Nanobody substitutions against a bacterial Ig domain-containing protein from Pseudomonas

Target, the Pseudomonas Ig domain-containing protein: MTKENEPTQALPPQIQAPAANTTVPSPVTISGLVPLEGATVTVEDSTGKLGVAVAIGHNWSLTVVMTPGAHHISAYVSFPVVSGSTERKFVVK

Starting nanobody, numbered sequentially along the chain: QVQLQESGGGLVQPGGSLRLSCAASGDFFSIFIVGWYRQAPGHQRELVAVKDDDGRTGYTESVKGRFTISRDNARKMVYLQMNSLKPEDTAVYYCNAVNWYLSGGSVRFSDYWGQGTQVTVSS

The two are predicted to dock like this:
């Protein structure tokens, strides 16, 4: 069982920015890593879809205008295979 | 630690079929995602098909229903069956394998690529 140290399903995207629980200006750049080149990452919050990014290499990035206040987003691979999600909390000033 | 070599490309008429093969050497059982990408001249390499280690598959929209990815772990092979081929499928097709590992508590990815096999669909 060489996979005991990793989930048995497709890995969710990593979120690298914004760093957890930091304060950032709008527009916000939300970015991170995915396991597959060219995968599509969907980013959502409680209001719905914030945007879709297609990875360049393993890197994905989405820039979105967000209202001031606390935000809780989730990101998941939506193409080619739906993954679990990664969450991130931060504040917009 | 994984080497990939594609074969099975060639010249085919529209509506025809080809089966691409990808032979792996090395630690194939550690690979959690296998896939096929393609690149036409003047275009970026695009994802065509993937299969994860749970057996889930994904396809780019233009090939759904026509292409099928499969994996034979015993033979260390990945296949792409391509049916109902169209001129827009003309490209170099690359086999891809992805492994992961932990480094400093973070997941990191290793990619392995073959050298590509040409598929040409022309009347």
């Amino acid at each position: 069982m060489t996979k005991e140290n990793e989930p048995t399903q497709a890995l969710p995207p990593q979120i690298q920015a914004p760093a957890a629980n930091t304060t950032v200006p709008s527009p916000v750049t939300i970015s991170g890593l995915v396991p597959l080149e060219g995968a599509t990452v969907t980013v959502e919050d409680s209001t719905g879809k914030l945007g879709v990014a297609v990875a360049i290499g393993h890197n994905w990035s989405l820039t979105v205008v967000m209202t001031p206040g606390a935000h809780h987003i989730s990101a998941y691979v939506s193409f080619p295979v739906v993954s679990g999600s990664t969450e991130r909390k931060f504040v917009v000033k | 630690q994984v080497q990939l070599q594609e074969s099975g490309g060639g010249l085919v008429q529209p509506g025809g079929s080809l089966r691409l093969s990808c032979a792996a050497s090395g630690d194939f059982f550690s690979i959690f995602i296998v896939g096929w990408y393609r690149q036409a001249p003047g275009h970026q390499r695009e994802l065509v098909a993937v299969k994860d280690d749970d057996g889930r598959t994904g396809y780019t929209e233009s090939v759904k229903g026509r292409f099928t990815i499969s994996r034979d772990n015993a033979r260390k092979m990945v296949y792409l069956q391509m049916n109902s081929l169209k001129p827009e499928d003309t490209a170099v097709y690359y086999c891809n394998a992805v492994n992961w590992y932990l480094s400093g508590g973070s997941v990191r990815f290793s990619d392995y690529w073959g050298q590509g096999t040409q598929v040409t669909v022309s009347s």

All structures and effects here are computed, not measured, and come from comparing predicted interfaces.

1. The first candidate has isoleucine in place of Gly58 in the nanobody's CDR2, and it is expected to be a weaker binder. The glycine just grazes the target's Pro80 and Val81, and with isoleucine the model finds no reliable binding arrangement. A branched side chain may crowd that loop or restrict the nanobody's backbone.

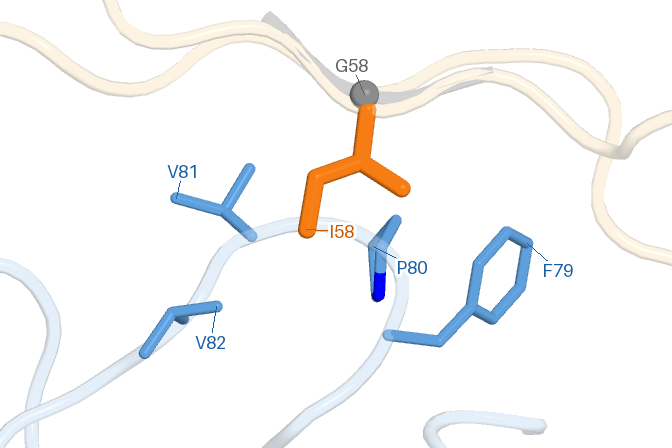
Isoleucine in place of Gly58, overlaid on the parent's pose near target Pro80 and Val81, with the old side chain gray, the new one orange and target residues blue. Here and below, any dashes link polar atoms that lie close in one sampled model; some don't hold up in repeat predictions, and the text doesn't count them.

2. Leucine in place of Phe29, in CDR1, is predicted to be neutral. Neither residue makes lasting contact with the target, so exchanging one hydrophobic group for another probably matters little. The starting design remains the parent.

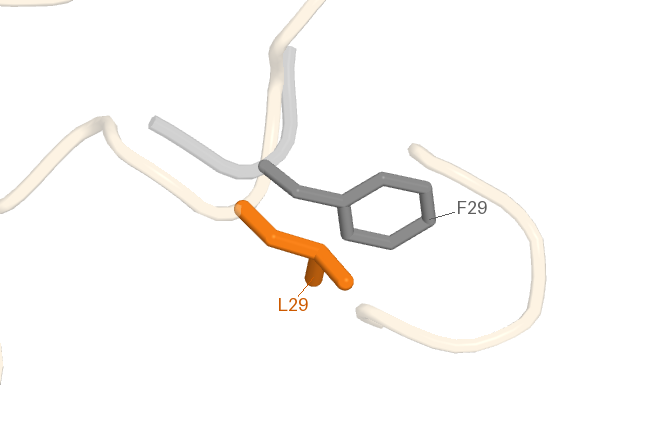
Leucine in place of Phe29, with no target residue close enough to draw.

3. With arginine in place of Ile33, also in CDR1, the modelled interface deteriorates sharply. Isoleucine rests against the target's Pro35 and Leu36, whereas the arginine candidate cannot be placed with confidence. That nonpolar patch probably offers a long, charged side chain nothing to make up for lost water.

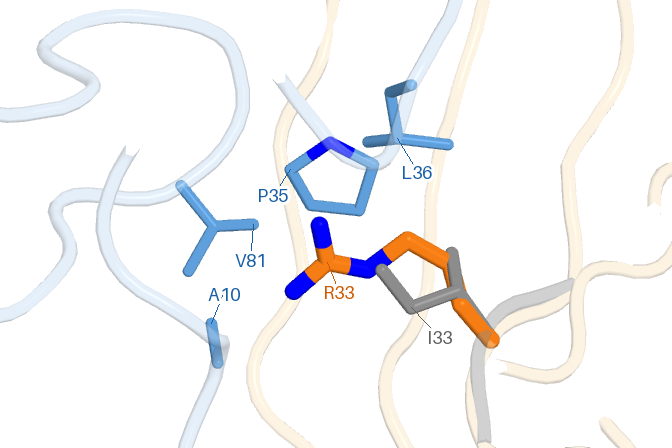
Arginine in place of Ile33, overlaid on the parent's pose by target Pro35 and Leu36.

4. This candidate combines tyrosine in place of Phe29 with arginine in place of Phe109 in CDR3, and it comes out behind in the prediction. Its docking is uncertain. Phe109 lies against the target's Val34, Pro35 and His58, while Phe29 has no stable contact. Charge at 109 is therefore the natural suspect, but the pair cannot be separated.

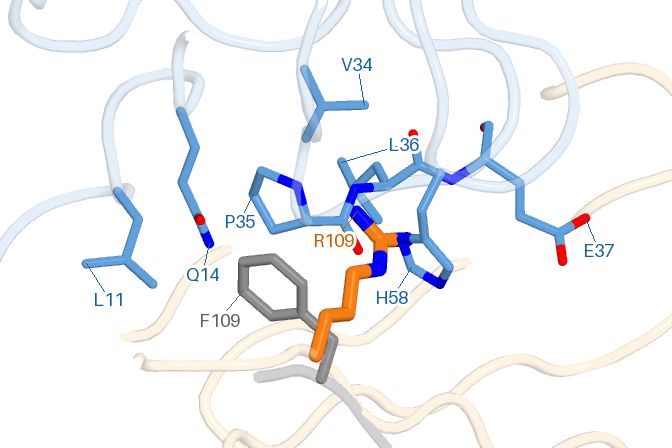
Arginine in place of Phe109, overlaid on the parent's pose near target Val34, Pro35 and His58.

5. Methionine in place of Gly58 makes the nanobody less likely to bind, by the model. Again, a light touch on the target's Pro80 and Val81 gives way to an unresolved pose. Methionine is flexible and unbranched, so added bulk or the loss of glycine's backbone freedom seems a better explanation than branching.

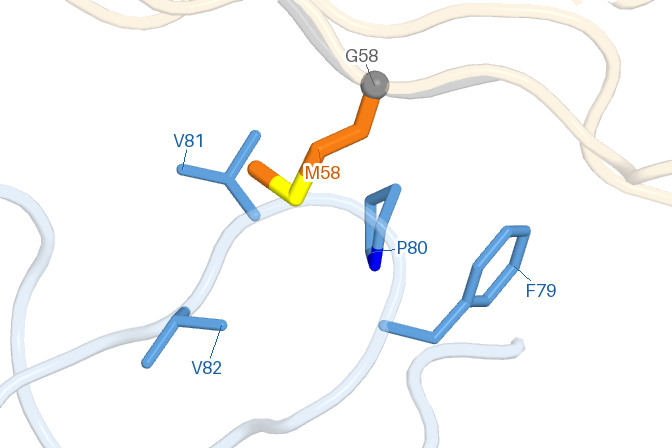
Methionine in place of Gly58, overlaid on the parent's pose beside target Phe79 through Val82.

6. The candidate with tyrosine in place of Val50, in CDR2, is expected to be a much weaker binder. Valine fits against the target's Leu36 and Pro80, and no convincing complex emerges with tyrosine. The large ring probably overfills a space suited to a small hydrophobic group.

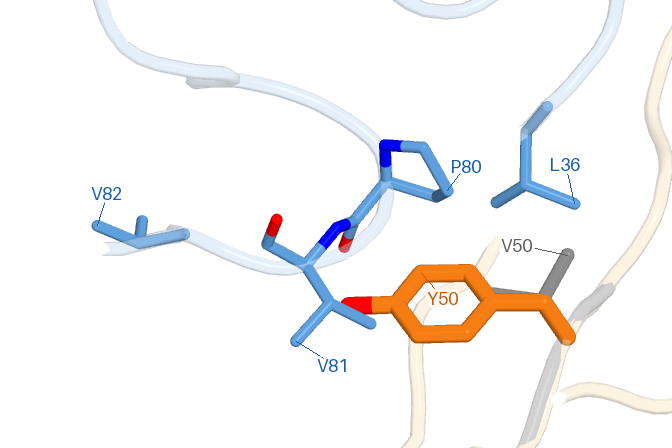
Tyrosine in place of Val50, overlaid on the parent's pose near target Leu36 and Pro80.

7. Phenylalanine in place of Tyr59, in CDR2, leaves the prediction essentially level. Tyrosine brushes the target's Phe79, and phenylalanine brushes both Phe79 and Pro80, so the hydroxyl appears dispensable. The nanobody's Arg56 also gains a hydrogen bond to the backbone of target Val82, without any net advantage.

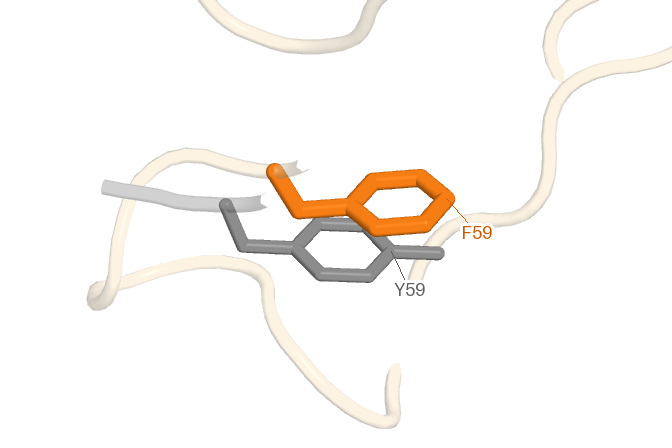
Phenylalanine in place of Tyr59, with no target residue near enough to show.

8. Threonine in place of Phe109 is predicted to be neutral. Of the ring's target partners, Val34, Pro35 and His58, threonine keeps only Pro35, and the nanobody's Phe32 loses its own contact with that proline. The contacts do not explain why these losses cost so little.

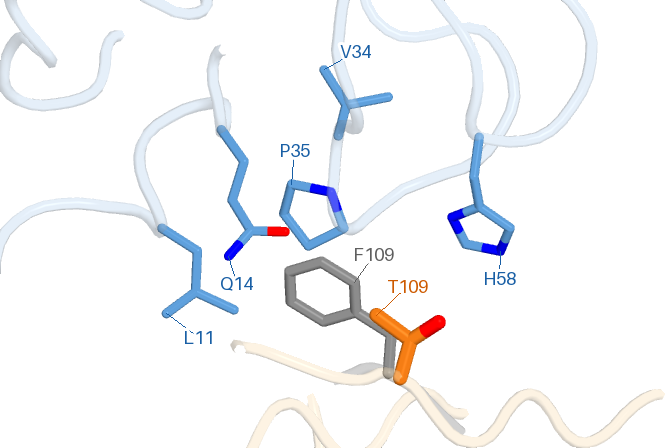
Threonine in place of Phe109, near target Val34, Pro35 and His58.

9. Serine in place of Phe109 also comes out about even. Serine merely skims the target's His58, and Phe32 again leaves target Pro35. However, the pose shifts, bringing the nanobody's Trp100 onto the target's Val34 and Pro35, and its Val98 onto Leu36. These neighbours plausibly cover for the missing ring.

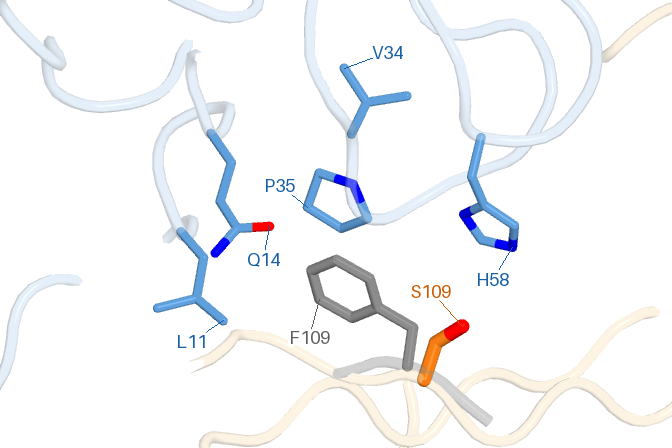
Serine in place of Phe109, with target Val34, Pro35 and His58.

10. Pairing phenylalanine in place of Gly58 with valine in place of Phe109 puts the candidate far behind in the prediction. The model cannot settle on a pose. Larger residues at 58 have already fared poorly, while small ones at 109 have been tolerated. That casts suspicion on Phe58, although neither substitution is tested alone.

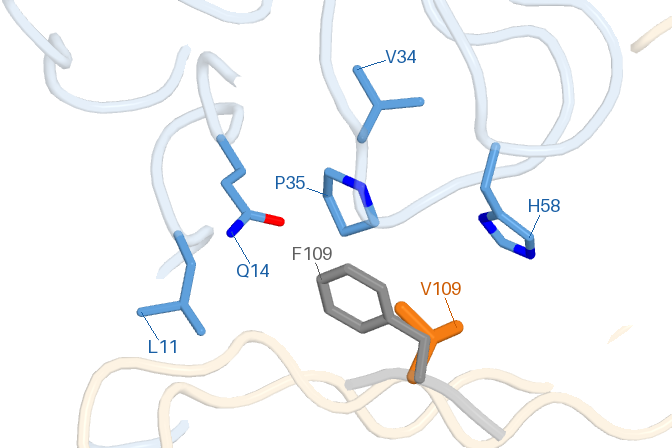
Valine in place of Phe109, near target Val34, Pro35 and His58.

11. With tyrosine in place of Trp100, in CDR3, the modelled interface improves. Tryptophan contacts the target's Glu6 and Leu11, whereas tyrosine keeps just Leu11. The smaller ring may sit more comfortably against the target's N-terminal stretch, though no new contact accounts for the gain. This candidate becomes the parent.

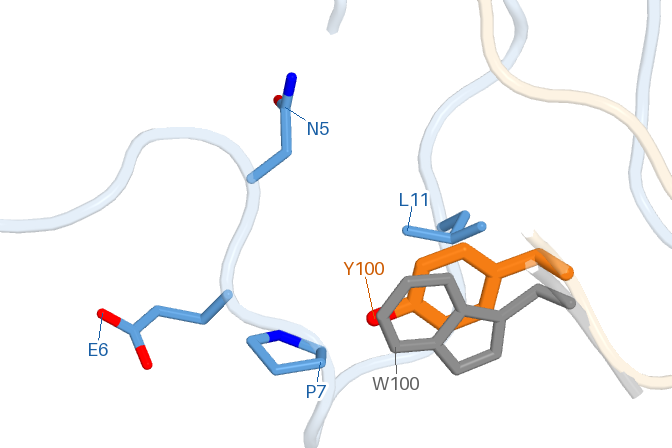
Tyrosine in place of Trp100, beside target Glu6 and Leu11.

12. Serine in place of Phe109, now on the Tyr100 parent, makes binding far less likely, by the model. Here Phe109 covers the target's Leu11, Val34, Pro35 and His58, and without it there is no dependable pose. The same substitution was neutral alongside Trp100, so tyrosine presumably cannot fill the vacancy as tryptophan did. Tolerance on one parent need not transfer to the next.

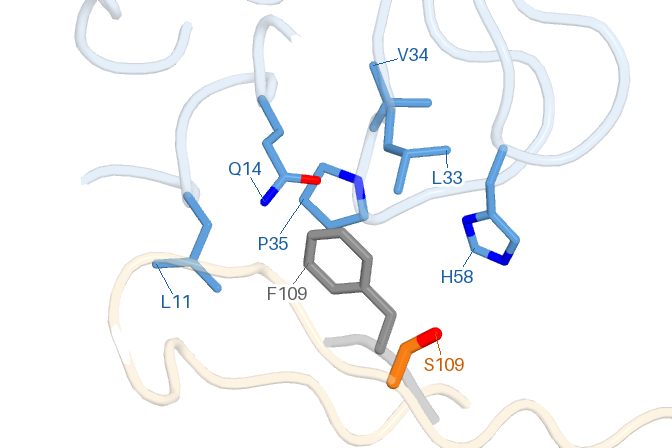
Serine in place of Phe109, near target Leu11, Val34, Pro35 and His58.

13. Tyrosine in place of Val107, in CDR3, is predicted to be beneficial. Both residues touch the target's Leu11 and form a backbone hydrogen bond to its Gln14, but tyrosine also lies against Gln14. The broader ring likely adds packing around an existing anchor. The nanobody's Arg56 also gains contacts with target Gln9 and Ala10, plus a hydrogen bond to the backbone of Thr8. Tyr107 is carried forward.

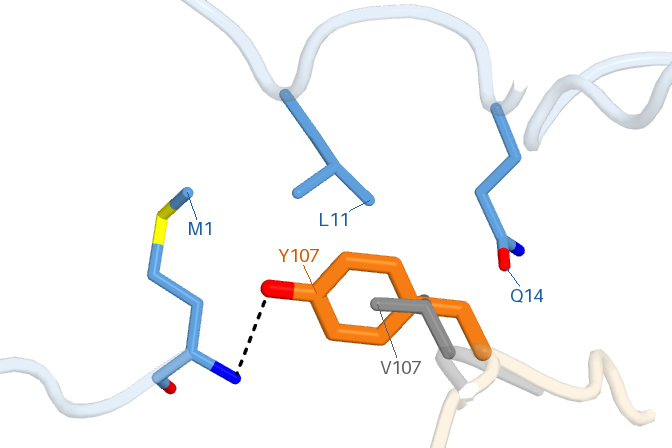
Tyrosine in place of Val107, with target Met1, Leu11 and Gln14.

14. Alanine in place of Ser106, next door in CDR3, makes no appreciable difference to the prediction. Either residue only grazes the target's Gln14, suggesting that the hydroxyl contributes little. The parent is unchanged.

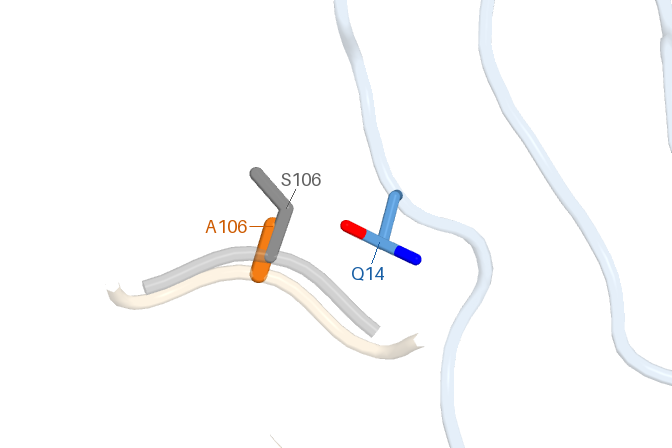
Alanine in place of Ser106, beside target Gln14.

15. A candidate with leucine in place of Asp52, in CDR2, and alanine in place of Ser106 is expected to be a stronger binder. Aspartate scarcely reaches the target's Ala10, while leucine nestles against Ala10 and Val81, nonpolar partners better suited to it than to a charge. Ala106 has no persistent contact and was neutral alone, so leucine probably supplies the gain.

The pose also shifts. The nanobody's Arg56 trades target Thr8 and Gln9 for a hydrogen bond to the Val82 backbone, its Trp113 meets target Glu37, and its Phe32 leaves target Pro35. Both substitutions enter the parent.

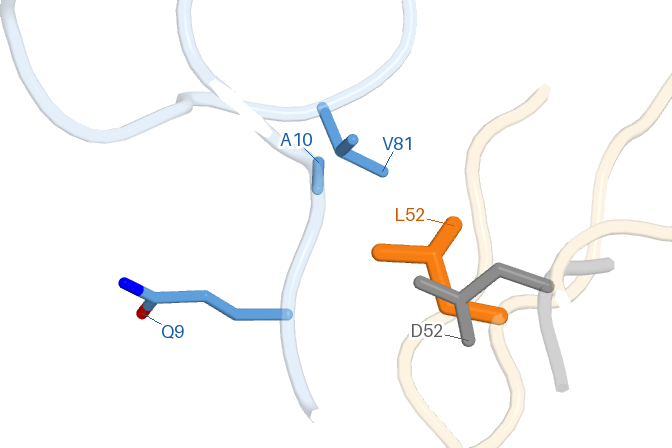
Leucine in place of Asp52, near target Gln9, Ala10 and Val81.

16. Lysine in place of Phe32, in CDR1, comes out neither ahead nor behind in the prediction. The ring's contacts with the target's Pro7 and Ala10 disappear and lysine makes no lasting ones, while the nanobody's Asp111 gains packing on target His58. The ring seems dispensable in this parent, perhaps because lysine can face solvent.

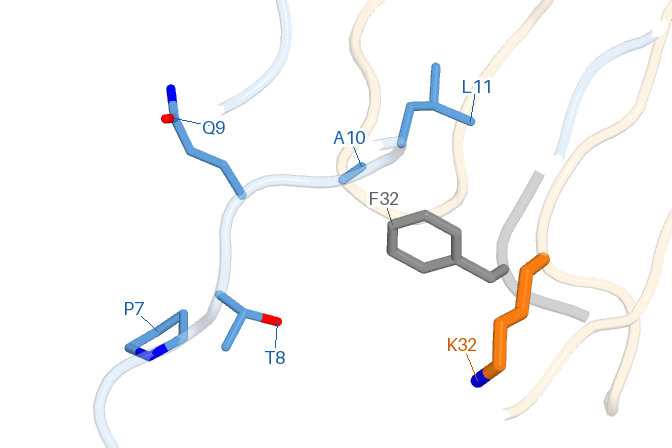
Lysine in place of Phe32, alongside target Pro7 through Leu11.

17. Serine in place of Arg56, in CDR2, is predicted to be deleterious. Arginine hydrogen-bonds to the backbone of target Val82, which serine is probably too short to reach, and the nanobody's Ile33 also loses target Leu36. New contacts from its Leu47, Gly105 and Tyr107 to the target's Leu36, Gln14 and Leu33, respectively, do not compensate.

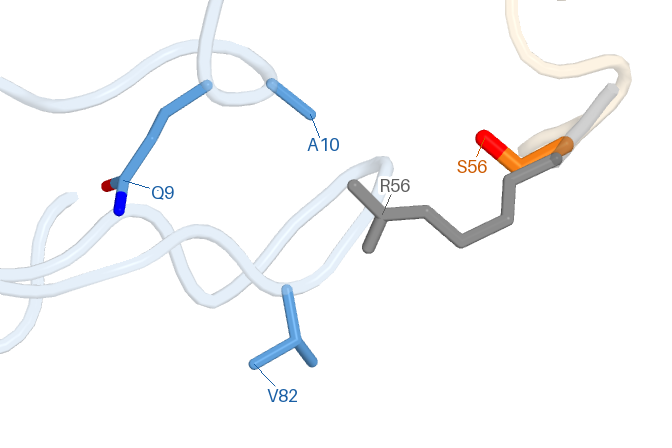
Serine in place of Arg56, with target Gln9, Ala10 and Val82.

18. The modelled interface deteriorates severely with arginine in place of Val50. Valine's snug fit against the target's Leu36 and Pro80 gives way to an uncertain placement. As with tyrosine, excess size is a likely cause, here compounded by charge.

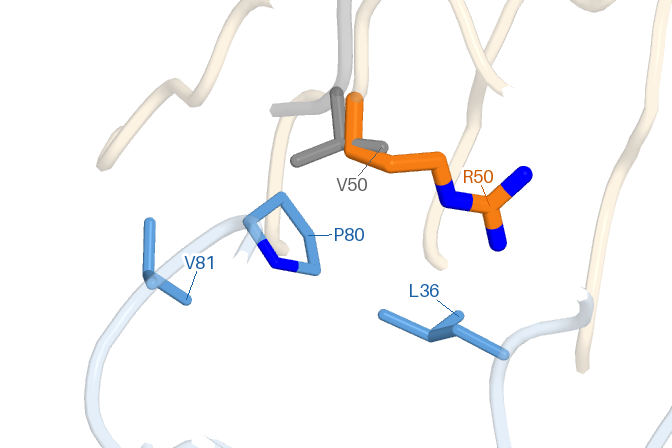
Arginine in place of Val50, near target Leu36, Pro80 and Val81.

19. Isoleucine in place of Ser110, in CDR3, comes out ahead in the prediction. Neither residue steadily touches the target, so the effect is presumably indirect, perhaps through the loop's shape. The nanobody's Phe32 and Ile33 gain target Pro35 and its Thr60 gains target Phe79, while Phe109 loses target Leu33. This substitution is kept.

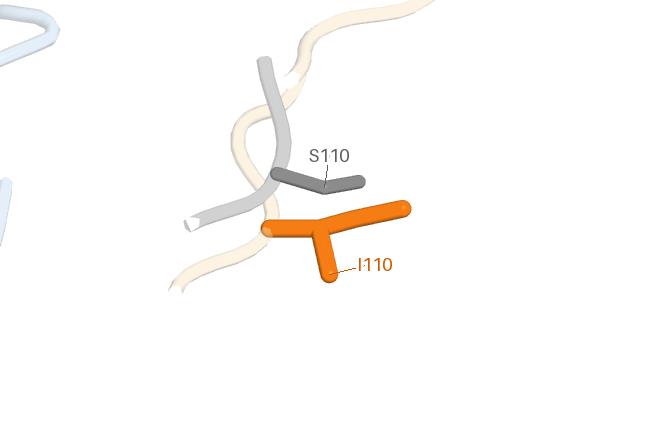
Isoleucine in place of Ser110, with no target residue within drawing range.

The best design overall carries Leu52, Tyr100, Ala106, Tyr107 and Ile110. It has a confidently modelled interface and is expected to be a much stronger binder than the starting nanobody.

Final sequence: QVQLQESGGGLVQPGGSLRLSCAASGDFFSIFIVGWYRQAPGHQRELVAVKLDDGRTGYTESVKGRFTISRDNARKMVYLQMNSLKPEDTAVYYCNAVNYYLSGGAYRFIDYWGQGTQVTVSS

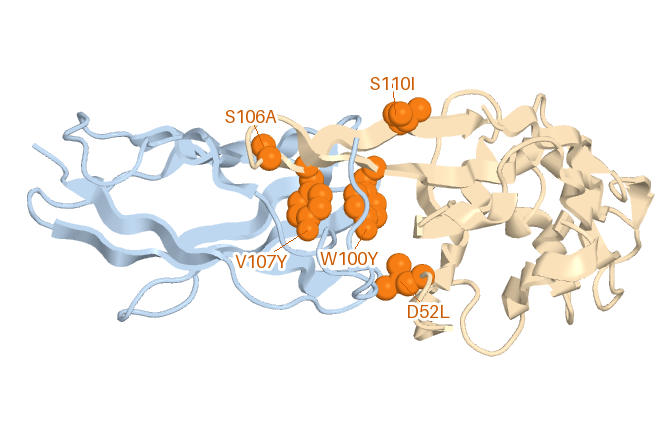
The final complex, with the target pale blue, the nanobody pale orange and the changed side chains as orange spheres.

For this target, the predictions favor compact hydrophobic side chains against its loops: nanobody Ile33 on Pro35 and Leu36, Val50 on Leu36 and Pro80, and Leu52 by Leu11 and Val81. In CDR3 they favor aromatic rings, with Tyr100 at the target's N-terminal stretch, Tyr107 on Gln14, and Phe109 over Val34, Pro35 and His58. Isoleucine at 110 appears to help indirectly.

Among polar contacts, they favor a long hydrogen-bond donor, Arg56, reaching the backbone of target Val82. The final model also has the nanobody's Tyr37 hydrogen-bonded and Arg45 salt-bridged to target Glu37, and its Asp111 hydrogen-bonded to target His58, though no candidate tests these three positions.

On the nanobody, the predictions argue against replacing Gly58 with a bulky residue, putting arginine at 33, enlarging Val50, shortening Arg56 to serine, or removing the Phe109 ring once position 100 is tyrosine.